# Interface edits in a minibinder against a DUF4258 domain protein

A phenylalanine at the start of a long hydrophobic helix marks the binding site on this target, a DUF4258 domain-containing protein from the Microgenomates group. The site also spans a small sheet and a helix rich in basic residues. Every structure and binding effect described here was predicted by computation, and none was measured.

Target sequence: MASHQRTYKNIVFTKHAAERMALRSIADHSVWETITYPESVKSEQKQSKRYIKTINGRRHFVVASYLPAEKKYLVVSTWIRGEDDRVPLAWTLITLPFKLLWKIALFIIKRISKL

Starting binder, 94 residues: STEEFRALSNKEKRLLLRILAEMMDAIYKSGLEEAAYQNVDEAIVFLLDLHGDPSKEEYEKISDFGIIFDDYLRSGGSEEIFDELESNFMSIVN

Co-folded model of the target and the binder:
Amino acid sequence: MASHQRTYKNIVFTKHAAERMALRSIADHSVWETITYPESVKSEQKQSKRYIKTINGRRHFVVASYLPAEKKYLVVSTWIRGEDDRVPLAWTLITLPFKLLWKIALFIIKRISKL
Amino acid sequence: STEEFRALSNKEKRLLLRILAEMMDAIYKSGLEEAAYQNVDEAIVFLLDLHGDPSKEEYEKISDFGIIFDDYLRSGGSEEIFDELESNFMSIVN
Repeated sequence: MASHQRTYKNIVFTKHAAERMALRSIADHSVWETITYPESVKSEQKQSKRYIKTINGRRHFVVASYLPAEKKYLVVSTWIRGEDDRVPLAWTLITLPFKLLWKIALFIIKRISKL
Repeated sequence: STEEFRALSNKEKRLLLRILAEMMDAIYKSGLEEAAYQNVDEAIVFLLDLHGDPSKEEYEKISDFGIIFDDYLRSGGSEEIFDELESNFMSIVN
């Protein structure tokens, strides 16, 4: 965790999170602001939370876990939904949410496993 | 759901990953690259949920999963990269 670790204030970024930030043009400060002053927080599990805040018309989502021993937040992924994130209805209909892909895959596996 | 996943055999878990990877490869090749990347992100959230309270090592393996999956998509579905993805995936879920 120490080498190659990107940090900003009390935030530590995984390699994946850093790549997503580059891909999506998300600044370190925006991630920190989303965690520190969130508009909404959704619990994923005991320690992992999804922090949500709209900054400059872009709705930021940050998945992070608090590490009490280090007093830091470990960011695992981050993405954007905003005005540009209000995807046209047609585009939304042609994209598959993860839950649907998961159900399709499980259905296929259950059919194969009955052989 | 994490409970349904835990009930799968290792063979079934490998097959699940193969099916998901093929579907996301198809989405990526159709020009819906961000949709494919978003599904990689959701898979990472699923892996975090599976562990509940991941260790530092588990966080790094899950981060590597995302990196390898992105490489898989950008490679046009390389079988060599899929083998790496599968190995990493099984190291996370076992």

The starting binder's second helix lay along the target's hydrophobic helix. Its third reached target Phe98, Arg20 and Arg24, and its fourth met the sheet and target His16. Each variant edited the best binder so far, called the parent, and was compared with it.

## 1. Position 42

Tyrosine in place of Glu42 left predicted affinity about the same, and the parent stayed. The glutamate's salt bridge with target Arg50 became a hydrogen bond, while the ring kept the contact with target Phe98 and added Glu44. These contacts may have offset the lost charge pairing.

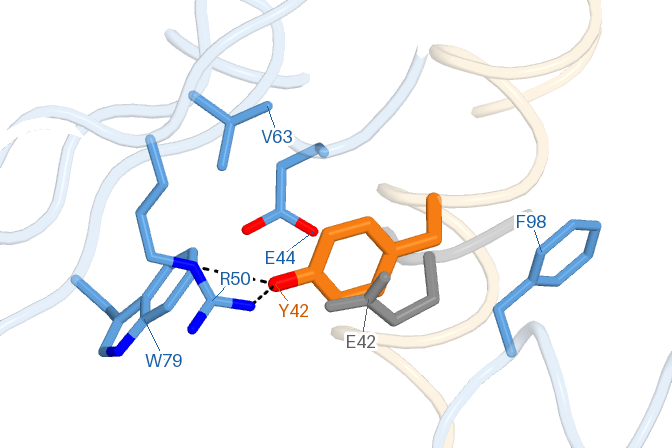
Tyrosine (orange) in place of Glu42 (gray), with target residues including Glu44, Arg50 and Phe98 in blue. In every panel, a dashed line is a polar contact in that particular model; some don't hold up in repeat predictions, and the text doesn't count them.

## 2. Position 56

With histidine in place of Lys56, the variant ranked level with the parent and was set aside. Lysine had only grazed target Ala2, and histidine only grazed target Glu70, suggesting that neither contributed much.

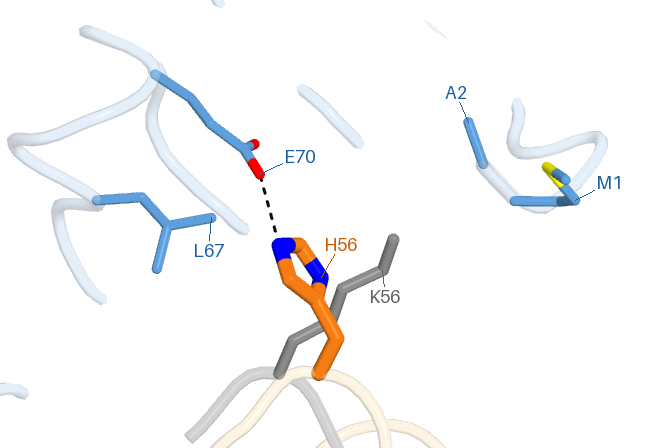
Histidine in place of Lys56, with target Ala2, Leu67 and Glu70.

## 3. Positions 34, 53 and 63

Serine in place of Glu34, threonine in place of Asp53 and tryptophan in place of Ser63 ranked worse and were dropped. The complex could not be modelled reliably. In the parent, Glu34 paired with target Arg24, Asp53 touched target Gln47, and Ser63 hydrogen-bonded to the backbone of target His16. Tryptophan may have been too bulky there, but its effect was not isolated.

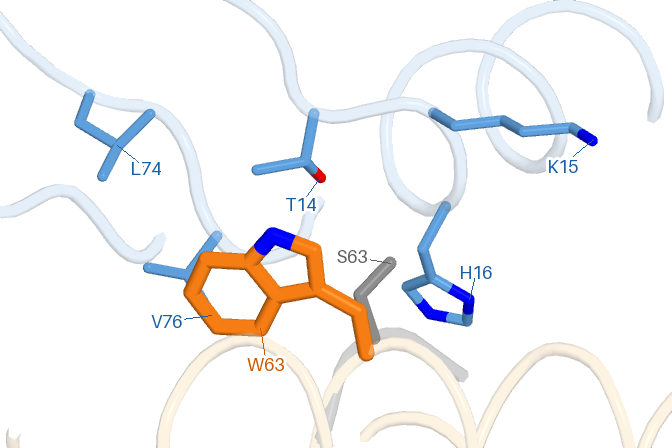
Tryptophan in place of Ser63, with target Thr14, Lys15 and His16.

## 4. Positions 60 and 66

Leucine in place of Glu60 and glutamate in place of Gly66 underperformed in silico, gave no dependable binding geometry and were discarded. Glu60 had made no lasting contact, and Gly66 had just reached target His16. A side chain at 66 might have crowded that histidine, although either edit could have been responsible.

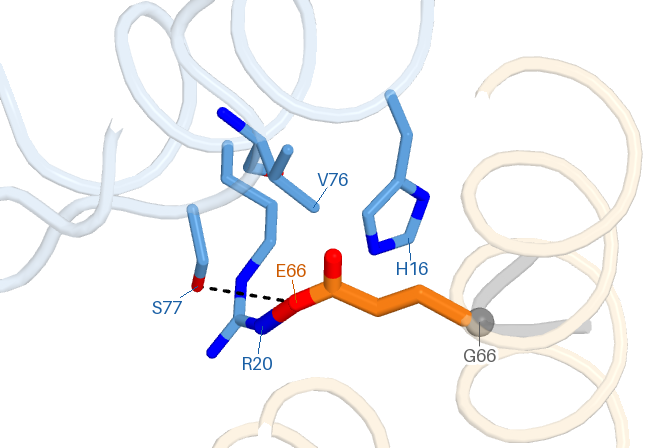
Glutamate in place of Gly66, with target His16, Arg20, Val76 and Ser77.

## 5. Positions 34, 42 and 48

Glutamine in place of Glu34, proline in place of Glu42 and phenylalanine in place of Leu48 ranked worse, so the parent remained. The binder's placement became uncertain. The edits removed the charges paired with target Arg24 and Arg50 and enlarged a side chain resting on target Val76. Proline may also have disrupted the binder's third helix.

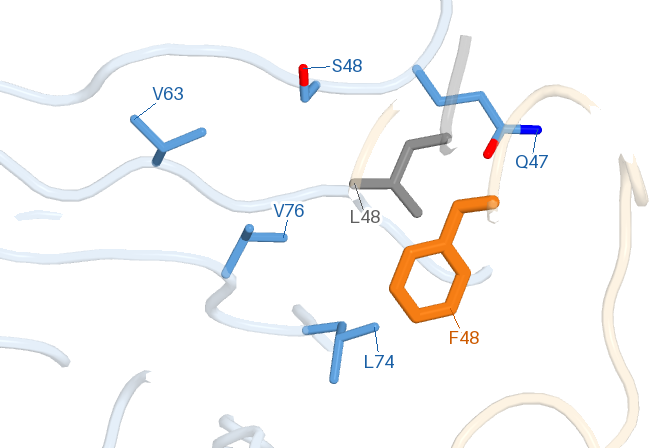
Phenylalanine in place of Leu48, with target Gln47, Val63 and Val76.

## 6. Positions 53 and 70

Asparagine in place of Asp53 and histidine in place of Asp70 made little difference to predicted affinity and were not kept. Asp70 had paired with target Arg20 while lying near the like-charged Glu19. Histidine gave up that salt bridge but hydrogen-bonded to Glu19, plausibly an even trade. Asn53 drew back from target Gln47.

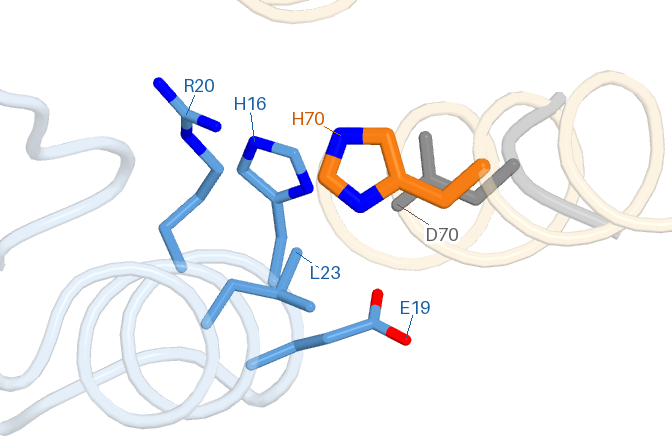
Histidine in place of Asp70, with target His16, Glu19 and Arg20.

## 7. Positions 5 and 43

Leucine in place of Phe5 and methionine in place of Ala43 ranked better, and this variant became the parent. Both positions kept their partners, target Trp102 and Phe98 respectively. The longer methionine may have covered Phe98 more fully, and binder Glu4 gained a hydrogen bond to Trp102. Neither edit was tested alone.

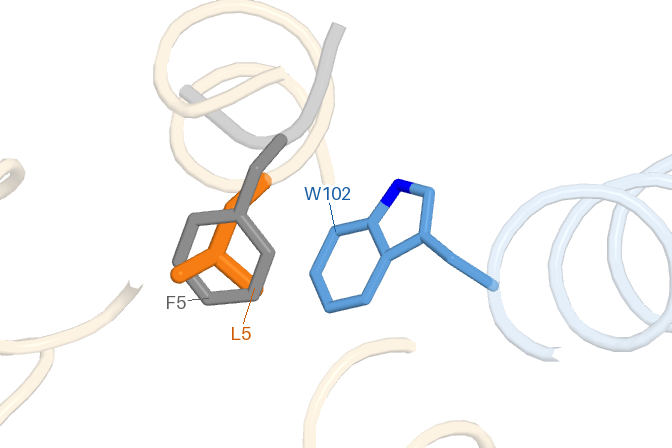
Leucine in place of Phe5, with target Trp102.

## 8. Position 34

Serine in place of Glu34 was predicted to bind more weakly and was rejected. The salt bridge with target Arg24 disappeared, and the short, neutral serine touched target Asp84 instead. This single edit suggested that the charge pair mattered, consistent with variants 3 and 5, which also lacked the glutamate.

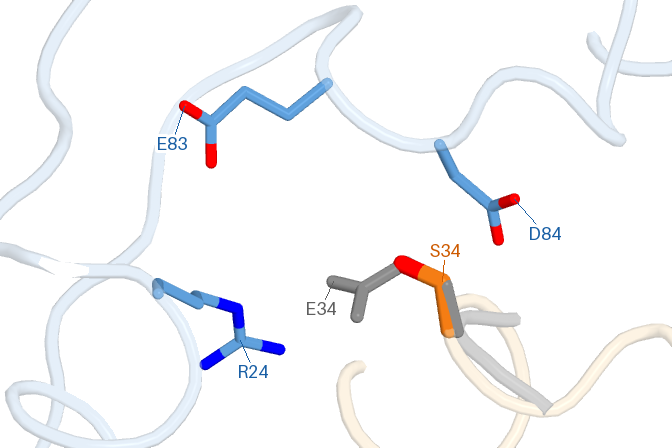
Serine in place of Glu34, with target Arg24 and Asp84.

## 9. Positions 45 and 63

Isoleucine in place of Val45 and aspartate in place of Ser63 outperformed the parent in silico and were both carried forward. Valine had touched target Glu44, and the larger isoleucine also reached target Val63 and Trp79. Aspartate preserved the hydrogen bonds to the backbone of target Lys15 and His16 and added packing against Lys15. A carboxylate generally suits the exposed backbone amides at the start of a helix, though either edit could explain the gain.

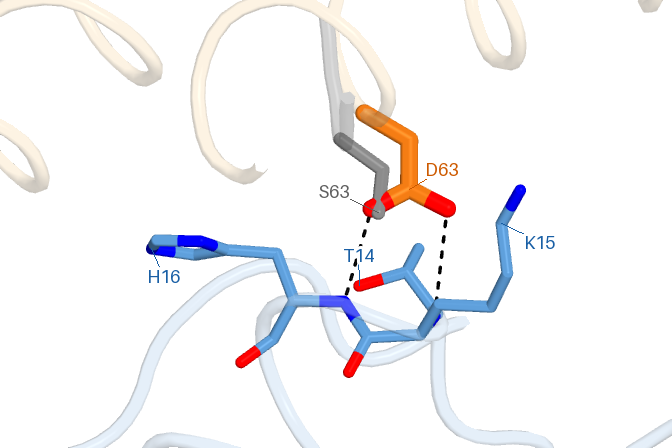
Aspartate in place of Ser63, with target Thr14, Lys15 and His16.

## 10. Position 56

For tryptophan in place of Lys56, predicted affinity was essentially unchanged, and the parent stood. The ring lay against target Leu67, where lysine had made no persistent contact. Together with variant 2, this pointed to a tolerant position at the rim.

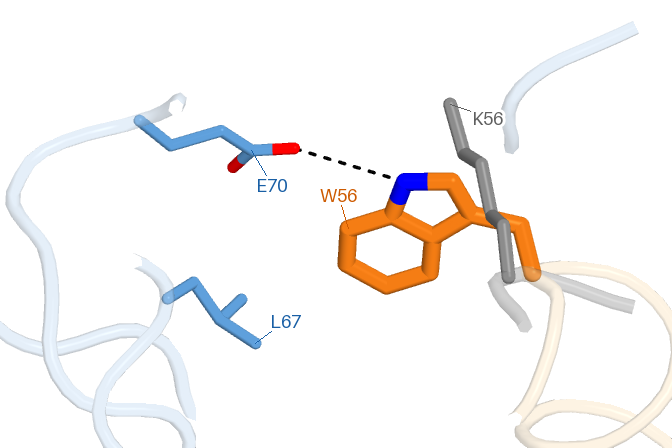
Tryptophan in place of Lys56, with target Leu67 and Glu70.

## 11. Positions 41 and 43

Glutamate in place of Asp41 and valine in place of Met43 lowered predicted affinity and were not adopted. Aspartate had bridged target Arg20 and Arg24. The longer glutamate kept Arg24 and the hydrogen bond to target Ser77, but lost Arg20. Valine still touched target Phe98, though its branched shape generally suits a helix less well. Both edits may have contributed.

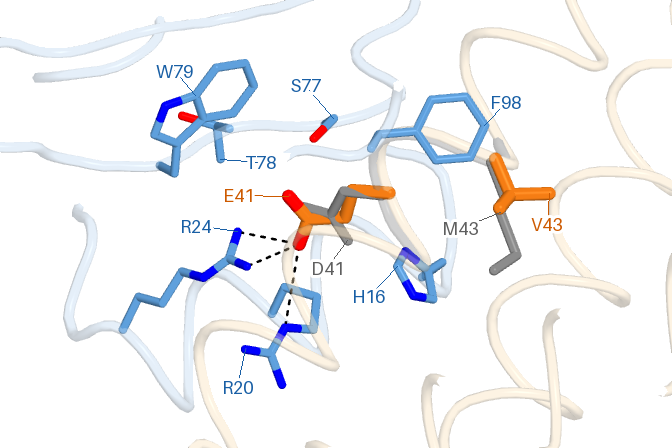
Glutamate in place of Asp41 and valine in place of Met43, with target Arg20, Arg24, Ser77 and Phe98.

## 12. Position 39

Glutamine in place of Asn39 ranked worse, leaving the parent in place. Asparagine had lain against target Phe98 and hydrogen-bonded to its backbone. The longer amide bonded to the backbone of target Leu96 and touched Leu101 instead, while binder Gln38 lost its hydrogen bond to target Arg24. In this parent, the extra length apparently cost the hold on Phe98.

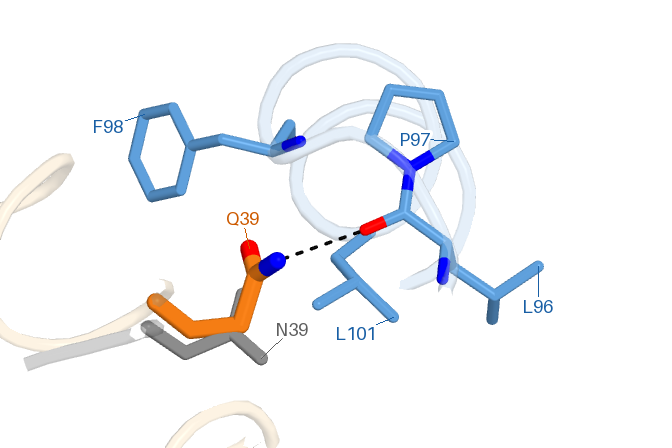
Glutamine in place of Asn39, with target Leu96, Phe98 and Leu101.

## 13. Positions 20, 38 and 44

Glutamine in place of Leu20, arginine in place of Gln38 and valine in place of Ile44 underperformed in silico and were dropped. The polar Gln20 lost leucine's contacts with target Leu101 and Ala105. Arg38 gave up hydrogen bonds to target Arg24 and Arg81 and brought positive charge near target Arg50. Val44 still met target His16. Poorer hydrophobic packing and charge repulsion were both plausible causes.

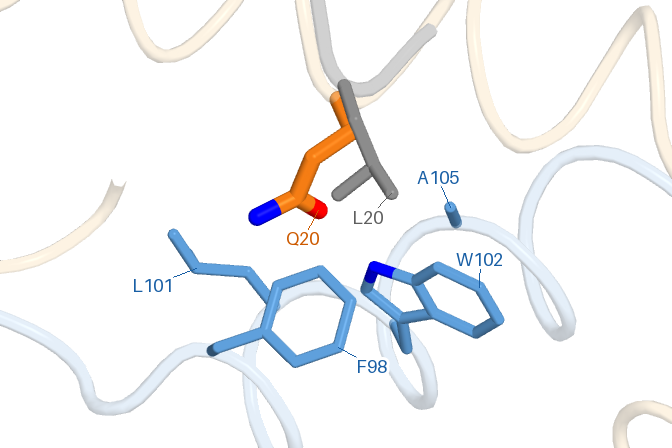
Glutamine in place of Leu20, with target Phe98, Leu101, Trp102 and Ala105.

## 14. Positions 20 and 40

Isoleucine in place of Leu20 and tryptophan in place of Val40 ranked far worse and were discarded. No reliable bound arrangement emerged. Leu20 had nestled among target Leu101, Trp102 and Ala105, while Val40 had skimmed target His16 and Arg20. Altered branching at the first position or added bulk at the second could have spoiled the fit.

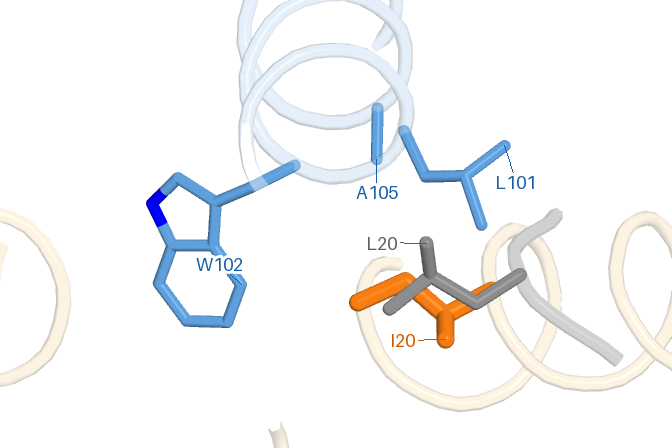
Isoleucine in place of Leu20, with target Leu101, Trp102 and Ala105.

## 15. Positions 27 and 32

A variant with threonine in place of Ile27 and valine in place of Leu32 was predicted to bind more weakly and was not retained. A light contact at 27 moved from target Leu101 to Thr95, and Val32 exchanged target Ile94 for Trp91 and Thr95. Binder Met24 and Phe46 also lost hydrophobic contacts, so the smaller side chains may have loosened packing nearby.

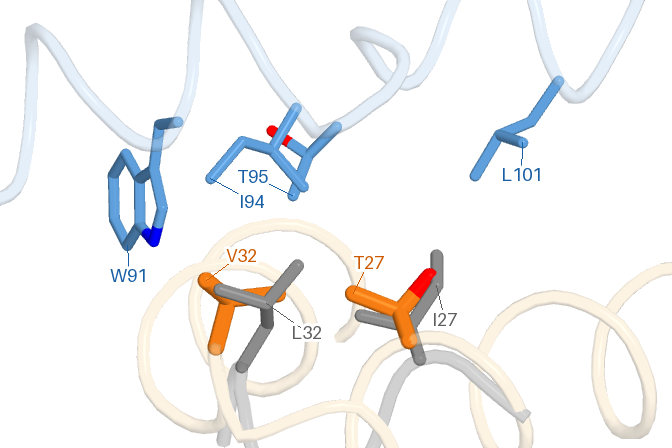
Threonine in place of Ile27 and valine in place of Leu32, with target Trp91, Ile94, Thr95 and Leu101.

## 16. Position 52

Glutamate in place of Gly52 ranked about the same, and the parent was kept. This loop position gained a salt bridge with target Lys46 and a backbone hydrogen bond to target Gln47. Binder Gln38 and Tyr59 lost hydrogen bonds, however, which may have cancelled any benefit.

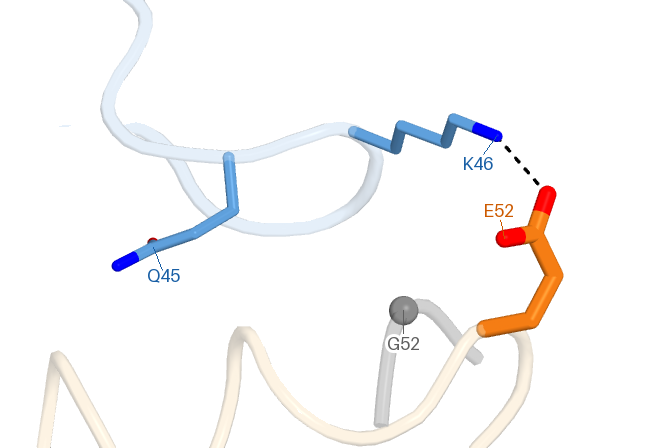
Glutamate in place of Gly52, with target Gln45 and Lys46.

## 17. Positions 50, 59 and 70

Predicted affinity was far lower with glutamine in place of Leu50, phenylalanine in place of Tyr59 and valine in place of Asp70, and all were rejected. Position 50 had no consistent target contact in either form. Phe59 lacked the hydroxyl that had bonded to target Ser65, and Val70 lost the salt bridge with target Arg20. Each bond had vanished harmlessly before, in variants 16 and 6, so neither loss alone readily explained the drop.

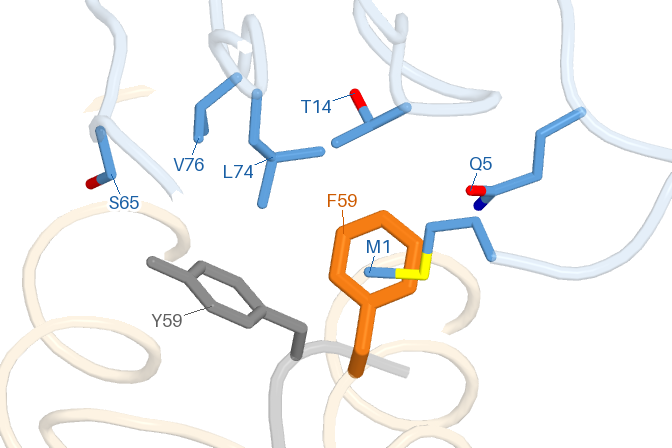
Phenylalanine in place of Tyr59, with target Thr14, Ser65 and Leu74.

## 18. Position 37

Leucine in place of Tyr37 was predicted to bind more tightly and gave the next parent. It kept the packing and backbone hydrogen bond with target Arg20 but no longer reached target Leu23, while binder Ile27 settled against target Leu101. The smaller, helix-favoring residue may have seated the binder better, although the contacts did not clearly account for the gain.

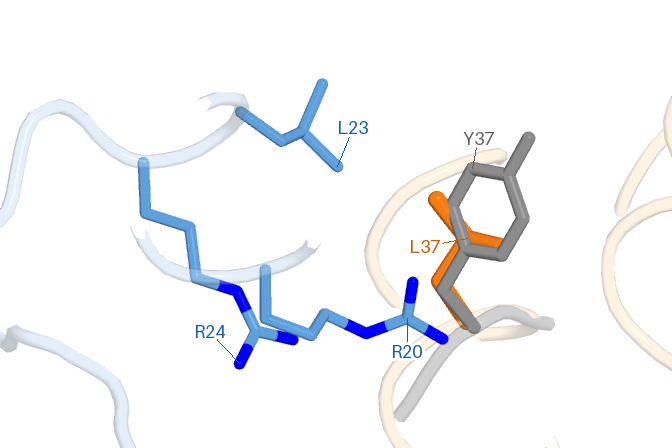
Leucine in place of Tyr37, with target Arg20, Leu23 and Arg24.

## 19. Positions 39, 51 and 52

Glutamine in place of Asn39, glutamine in place of His51 and glutamate in place of Gly52 ranked better and were adopted. Unlike in variant 12, Gln39 retained all of asparagine's contacts, including hydrogen bonds to the backbone of target Leu96 and Phe98. The backbone hydrogen bond to target Gln47 passed from position 52 to 51, and binder Leu48 also met Gln47. Since neither Gln39 nor Glu52 had helped alone in an earlier parent, the gain may have depended on Gln51, the combination or the new background.

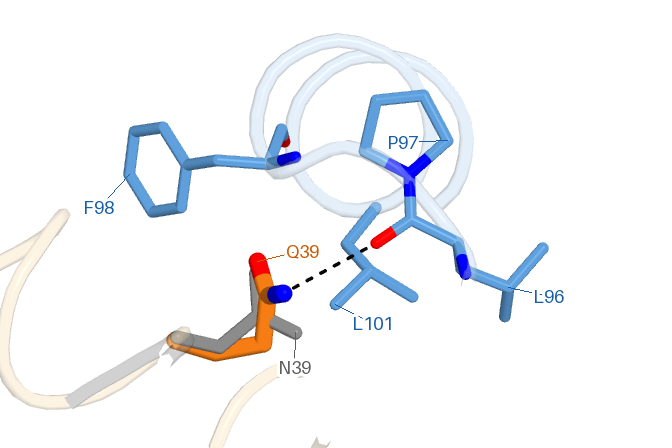
Glutamine in place of Asn39, with target Leu96, Phe98 and Leu101.

## What the target favors in a binder

Variant 19 was the best design overall, combining the edits of variants 7, 9, 18 and 19. It ranked far better than the starting binder, and its interface was predicted with confidence.

Final binder: STEELRALSNKEKRLLLRILAEMMDAIYKSGLEEAALQQVDEMIIFLLDLQEDPSKEEYEKIDDFGIIFDDYLRSGGSEEIFDELESNFMSIVN

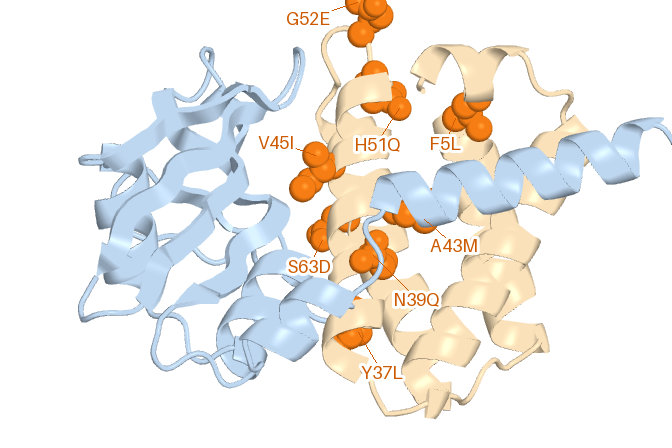
The final complex, with the target in pale blue, the binder in pale orange and side chains that differ from the start as orange spheres.

The predictions favored a continuous nonpolar face against the target's long helix, supplied by binder Leu15, Leu16, Ile19, Leu20, Met23 and Ile27. Binder Met43 and Phe46 covered target Phe98, Leu5 met target Trp102, and Ile45 and Leu48 lay on the sheet.

Around target Arg20 and Arg24, the predictions favored acidic side chains, particularly binder Glu34 and Asp41, with leucine preferred to tyrosine at 37. Exposed target backbone was met by an aspartate at binder position 63 and an amide at 39, whose best length appeared to depend on context. Position 56 was permissive.

The predictions argued most directly against removing the charge at binder position 34. Evidence from combined edits also discouraged replacing Leu20, shrinking residues 27 and 32, placing arginine at 38 or proline at 42, adding bulk at 40, 48, 63 or 66, and editing 50, 59 and 70 together as in variant 17.